# Tuning a nanobody against a bacterial PIN domain-containing protein

Target sequence: MGKKYLIDSNCIIDFCNGKLPAPARELFFAIEQPVISVITQIEVLGFEIAERKEEKLLNDFISIATILPLNLPVALKTIEIKKRARIKLPDAVIAATALHVNSILLTRNVSDFKHIAGLKLQNPWDL

Starting nanobody (both chains are numbered sequentially): QVQLVESGGGLVQAGGSLRLSCAASGSTLRIYNMGWYRQAPGKQRELVAVINILGMTFYADSVEGRSTISSDNAKNTVYLQLSSLKPEDTAVYYCNALIILSPNPTDRENYWGQGTQVTVSS

Predicted starting complex, target first:
């Protein structure tokens, strides 16, 4: 298996809407198993989506992804992160999830995460 | 025992077209993505086109605008139509499929065909 990625919500939306540049799209096709936090599932599907075609594609993407729960180990790591960094709770859970499973966090918002120790980050727009 | 069976390669003149086919043999397969790579002499294997389980497609820059990938999911078959062929398209074309082996989506395996030669003469 190749490198493991945890994918944030904006990256999923941009992939499904065809907004990613070619190198980022190529990376997504190389990912053998998409992995997301349950927070990301909520963020992607919790929006009111006007387009039925867009809603179906986002639902289908989520249905093929491995969805990682906010379980006790992730919650404990989230607490550690929140104590050490000024970060919103959803982002702290996503970071903790990536650390817990030793995955690279795919996010365009690298600045929101770059001060979290041990967290591997990749902005798909910088590929 | 999954096998990928390629067909459609051969010799063609520049400016011509080819349709490559790849069928995944085996009973009741769930294919996560399927597509084509190619390897020219002295070069590394490179992606040509891929279609995923969602029906989304990706094309390498070198073939975008002159290629079409499509699938027949009932037959576990993917097709690559190449047009306006150039001598630099000469390569061995390999079918690749990422196949889901069980209801657990993490049980996935990559399969490769034996390759089919495409030769474009000037």
């Amino acid at each position: 298996m190749g490198k493991k990625y945890l994918i944030d919500s904006n990256c999923i939306i941009d992939f499904c809407n065809g907004k990613l540049p070619a190198p980022a799209r190529e990376l997504f096709f190389a990912i053998e198993q998409p992995v997301i936090s349950v927070i990301t599932q909520i963020e992607v599907l919790g929006f009111e989506i006007a387009e039925r075609k867009e809603e179906k594609l986002l639902n289908d993407f989520i249905s093929i992804a491995t969805i990682l729960p906010l379980n006790l180990p992730v919650a404990l790591k989230t607490i550690e992160i929140k104590k050490r960094a000024r970060i919103k709770l959803p982002d702290a859970v996503i970071a903790a999830t990536a650390l817990h499973v030793n995955s690279i966090l795919l996010t365009r918002n690298v600045s929101d995460f770059k001060h979290i120790a041990g967290l591997k980050l990749q902005n798909p727009w910088d590929l | 025992q999954v096998q990928l069976v390629e067909s459609g390669g051969g010799l063609v003149q520049a400016g011509g077209s080819l349709r490559l086919s790849c069928a995944a043999s085996g009973s009741t397969l769930r294919i996560y993505n399927m597509g084509w790579y190619r390897q020219a002499p002295g070069k590394q294997r490179e992606l040509v086109a891929v279609i995923n389980i969602l029906g989304m497609t990706f094309y390498a820059d070198s073939v975008e605008g002159r290629s079409t990938i499509s699938s027949d999911n009932a037959k576990n078959t993917v097709y690559l139509q190449l047009s306006s062929l150039k001598p630099e398209d000469t390569a061995v074309y390999y079918c690749n499929a990422l196949i889901i082996l069980s209801p657990n989506p993490t049980d996935r395996e990559n399969y490769w065909g034996q390759g089919t030669q495409v030769t474009v003469s000037s």

All structures and binding outcomes here are computed, not measured.

## 1. N33K

N33K has a clear predicted consequence for complex formation: a large gain. In CDR1, asparagine and lysine both hydrogen-bond to the backbone of target F29. Lysine is longer and positively charged, but the unchanged contact does not explain the improvement. This candidate becomes the best design so far.

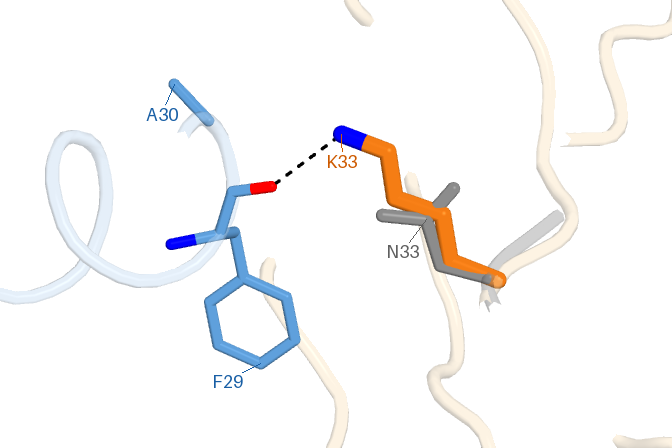
N33K near target F29 and A30, with the old side chain gray, the new one orange and target residues blue. Here and below, any dashes link polar atoms that lie close in one sampled model; the text counts only contacts that most of the models share.

## 2. I53F+P105N

Against the best design so far, I53F+P105N is predicted to bind better. In CDR2, F53 keeps isoleucine's contact with target I64 and also reaches target F61, although binder L54 loses both.

In CDR3, P105 only grazes the target. N105 hydrogen-bonds to the backbone of target S63 and A65, rests against I64 and A65, and bonds to T66 through its own backbone. Unlike proline, asparagine offers hydrogen-bond donors, which plausibly suits this exposed backbone. Neither swap is isolated, and both carry forward.

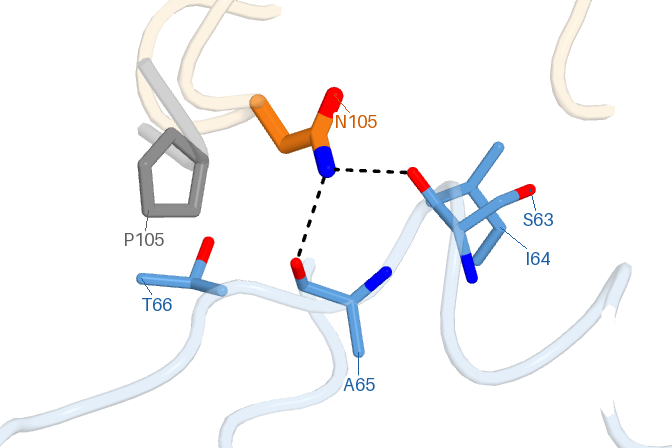
P105N beside target S63, I64, A65 and T66, with the old binder overlaid on the new pose.

## 3. I100V+R108K

Our model suggests that I100V+R108K hinders recognition of the target. Both CDR3 side chains get shorter. V100 loses isoleucine's contact with target I64. K108 still engages target E32 and Q33 but lacks arginine's hydrogen bond to the I64 backbone, and binder N105 loses bonds too. Reach may matter here, so I100 and R108 stay.

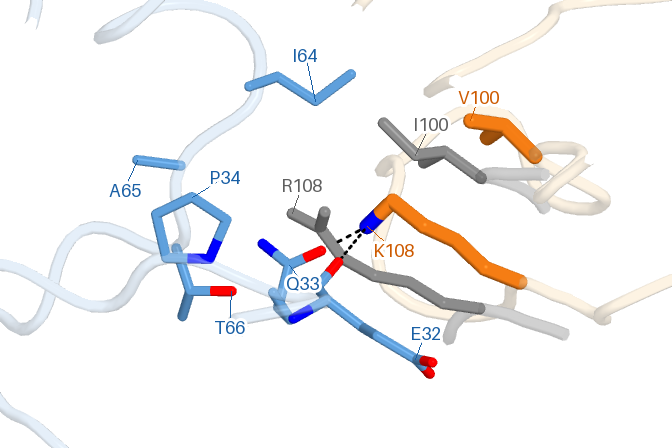
I100V and R108K near target E32, Q33 and I64.

## 4. D107N

Grafting D107N onto the best design so far leaves its predicted grip essentially unchanged. Neither residue at this CDR3 position touches the target consistently, which probably explains why removing the charge matters so little. The swap is not kept.

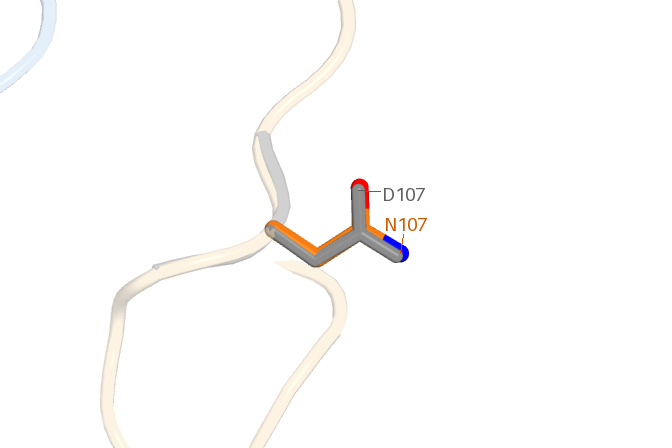
D107N, with no target residue close enough to draw.

## 5. F58Y+R108I

For F58Y+R108I, the computed effect on complex formation is a large loss. In CDR2, Y58 preserves phenylalanine's packing on target E26 and F29 and adds a hydrogen bond to E26. I108 still touches target Q33, but its hydrocarbon side chain cannot replace arginine's bonds to the backbone of target E32 and I64. That is the likelier cause, though tyrosine may contribute. Both swaps are dropped.

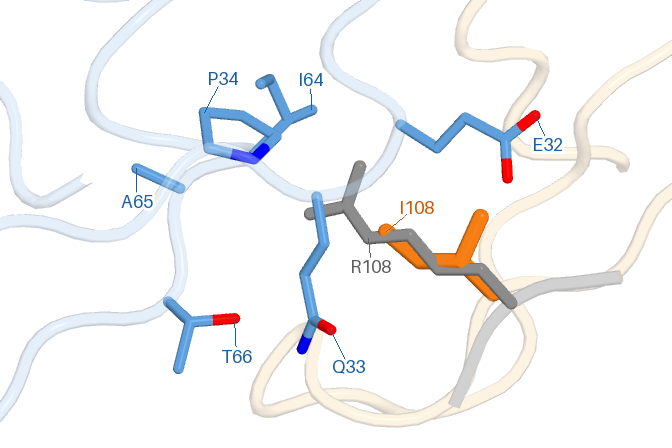
R108I near target E32, Q33 and I64.

## 6. M56Q

M56Q comes out roughly equivalent to the best design so far in predicted binding. In CDR2, glutamine keeps methionine's contact with target F15 and adds hydrogen bonds to the backbone of F15 and C16. The cost of taking a polar group out of water may cancel their benefit. M56 stays.

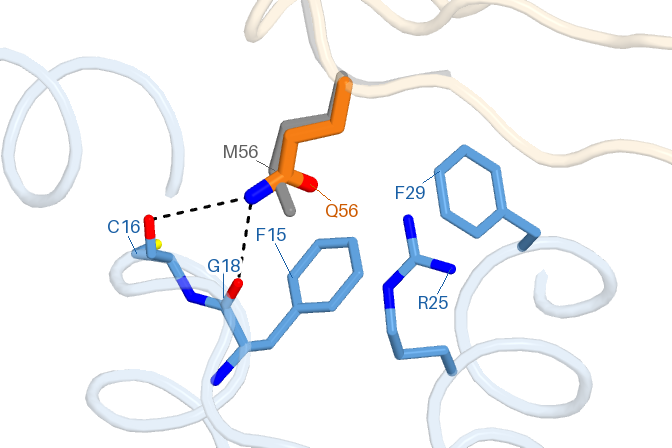
M56Q beside target F15 and C16.

## 7. L54I+M56I

The model suggests that L54I+M56I strongly impairs recognition. In CDR2, L54 lies against target L57 and D60, whereas I54 touches C16 and L57. I56 extends methionine's contact with target F15 to C16 and F29, but binder T57 loses its backbone bond to target R25. Isoleucine branches close to the backbone and may distort the loop despite the added packing. Neither swap is kept.

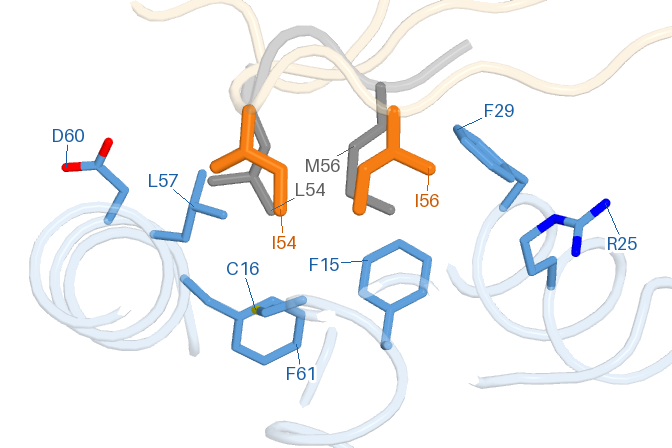
L54I and M56I among target F15, C16, F29, L57 and D60.

## 8. V50F+N52T

Adding V50F+N52T loosens the predicted grip. Both CDR2 positions rest on target F29 before and after, and binder K33 even gains a salt bridge to target E32. The contacts do not explain the decline, though the bulky F50 may crowd the site. V50 and N52 remain.

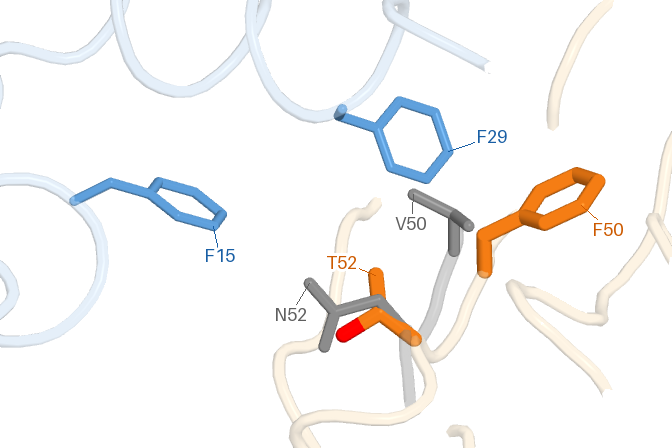
V50F and N52T near target F15 and F29.

## 9. K33F+T57E

The modelled consequence of K33F+T57E for complex formation is no real difference. F33 gives up lysine's bond to the backbone of target F29 and only brushes F29 and E32. In CDR2, E57 keeps threonine's backbone bond to target R25. Unless the swaps offset each other, lysine's charge and bond are dispensable, and its earlier advantage may reflect size or simply the removal of asparagine. Neither swap carries forward.

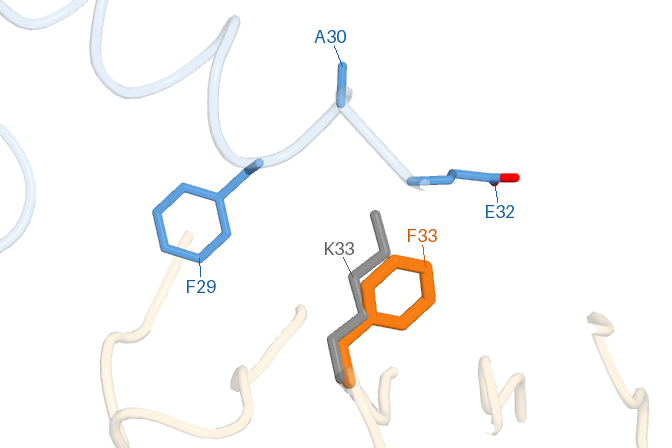
K33F near target F29, A30 and E32.

## 10. F58M+T106E

Compared with the best design so far, F58M+T106E is predicted to bind about equally well. M58 covers target E26 and F29 as phenylalanine does, suggesting that an aromatic ring is unnecessary. In CDR3, position 106 bonds to target Q33 through its backbone, which glutamate supplies just as threonine does. Both swaps are set aside.

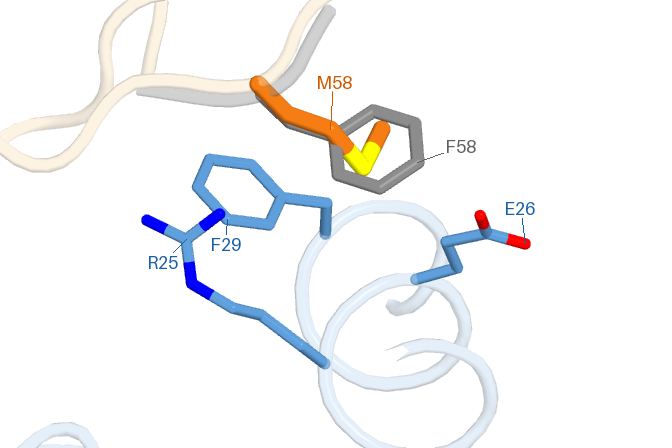
F58M beside target R25, E26 and F29.

## 11. T28N+M56Q

Our model indicates that T28N+M56Q has little effect on recognition. Position 28 in CDR1 makes no lasting contact with either side chain. Q56 again touches target F15 and bonds to its backbone, with no apparent benefit over methionine. The best design so far stands.

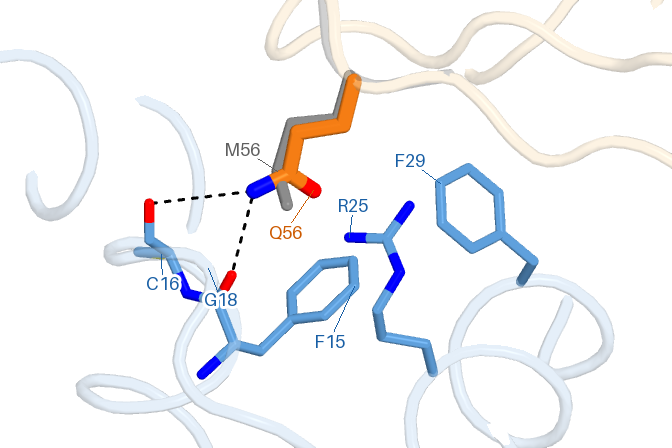
M56Q near target F15, C16 and F29.

## 12. F58A+N105P

Introducing F58A+N105P greatly weakens the predicted grip. The model finds no reliable binding arrangement, so the new contacts are unknown. Alanine is probably too small to cover target E26 and F29 as F58 does, and proline lacks the donors N105 uses along target S63 to T66. Either change could be responsible, and both are dropped.

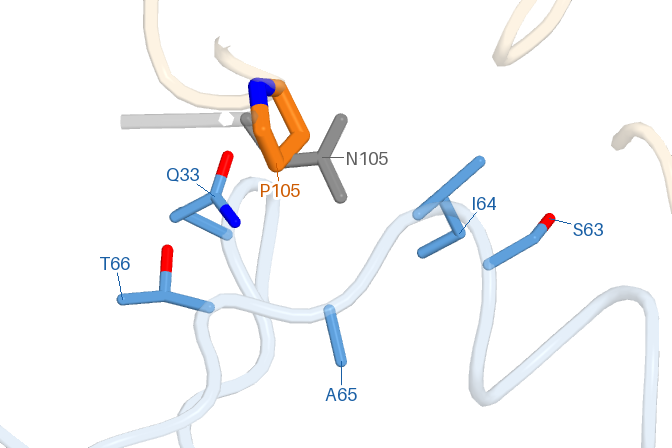
N105P near target S63, I64, A65 and T66.

## 13. T57V

T57V makes no appreciable difference to computed complex formation. Valine resembles threonine in shape but lacks its hydroxyl, and the bond to target R25 survives because it comes from the binder's backbone. As with glutamate earlier, the side chain seems secondary. T57 stays.

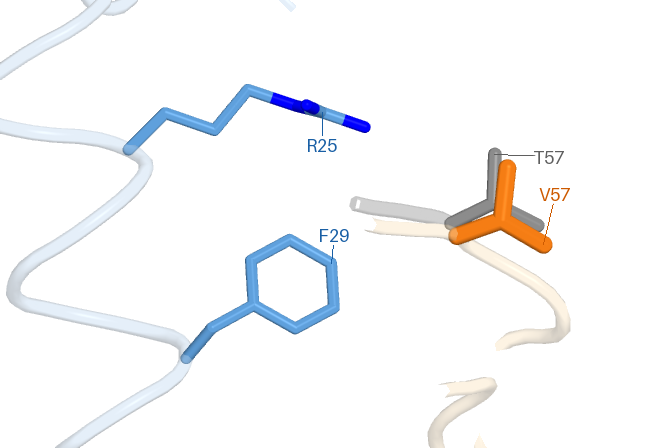
T57V near target R25 and F29.

## 14. F53N+F58L

Relative to the best design so far, F53N+F58L is predicted to bind better. N53 gives up the ring's contact with target F61, keeps I64 and hydrogen-bonds to the backbone of target D60. L58 preserves the packing on target E26 and F29.

Elsewhere, binder L54 regains target F61 and binder R30 bonds to the backbone of target S63, while binder Y32 loses contact with target I31 and E32. The smaller, polar N53 may let CDR2 settle against the helix, but the credit cannot be divided. Both swaps carry forward.

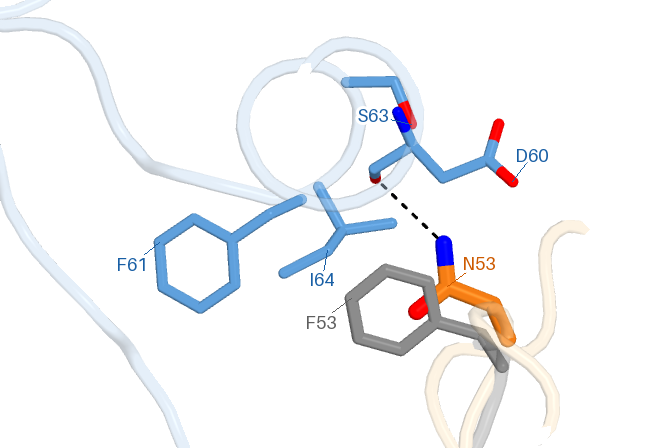
F53N beside target D60, F61, S63 and I64.

## 15. L54I+I100R

The model suggests that L54I+I100R severely hinders recognition, and it cannot place the binder with confidence. L54 normally nestles against target L57, D60 and F61, and I100 against target I64. Early branching at 54 and a long, charged side chain at 100 could each disturb this largely hydrophobic patch. Neither swap is kept.

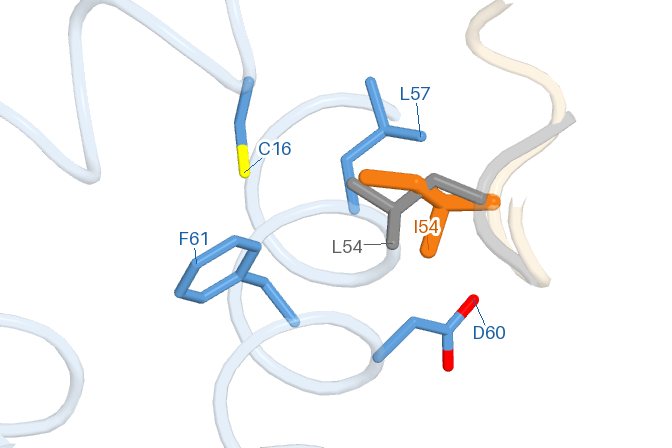
L54I near target C16, L57, D60 and F61.

## 16. Y32M+L98K

Grafting Y32M+L98K onto the best design so far sharply loosens its predicted grip. In CDR1, M32 touches target P34 and I64 as tyrosine does. In CDR3, K98 adds a salt bridge to leucine's packing on target E32, but binder R108 and N110 lose their hydrogen bonds to that residue. Lysine may displace better partners, or the tyrosine ring may be missed. Both swaps are dropped.

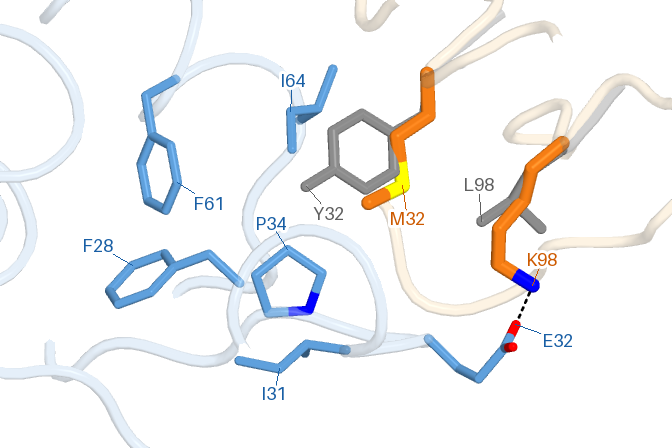
Y32M and L98K near target E32, P34 and I64.

## What this target wants

The overall best is candidate 14, which differs from the start by N33K+I53N+F58L+P105N. It has a confidently modelled interface and is predicted to bind far better than the starting nanobody.

Final sequence: QVQLVESGGGLVQAGGSLRLSCAASGSTLRIYKMGWYRQAPGKQRELVAVINNLGMTLYADSVEGRSTISSDNAKNTVYLQLSSLKPEDTAVYYCNALIILSPNNTDRENYWGQGTQVTVSS

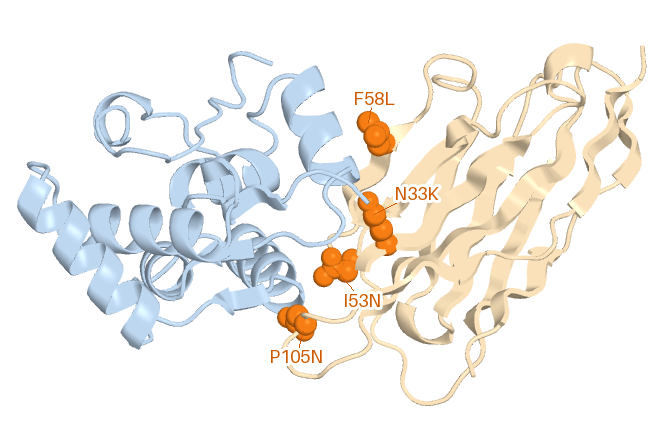
The final complex, with the target pale blue, the binder pale orange and side chains that differ from the start as orange spheres.

The predictions favor hydrophobic cover on the target's helices. Binder V50, N52 and L58 surround target F29, with leucine, methionine or phenylalanine acceptable at 58. Binder L54 lies on target L57, D60 and F61, while binder Y32 and I100 meet target I64.

They also favor polar side chains that reach the target's backbone: N53 to target D60, N105 to target S63 and A65, and R108 to target E32 and I64. At binder position 33, lysine is strongly preferred to asparagine, though phenylalanine also appears acceptable. Binder positions 28, 57, 106 and 107 tolerate the swaps tried, as does 56 with glutamine.

The predictions argue against isoleucine at binder 54, replacing R108 or I100, and the pairs V50F+N52T, F58A+N105P and Y32M+L98K. These warnings all come from paired swaps, so individual blame is uncertain. An extra hydrogen bond or salt bridge is no guarantee of stronger predicted binding, especially when existing contacts are lost.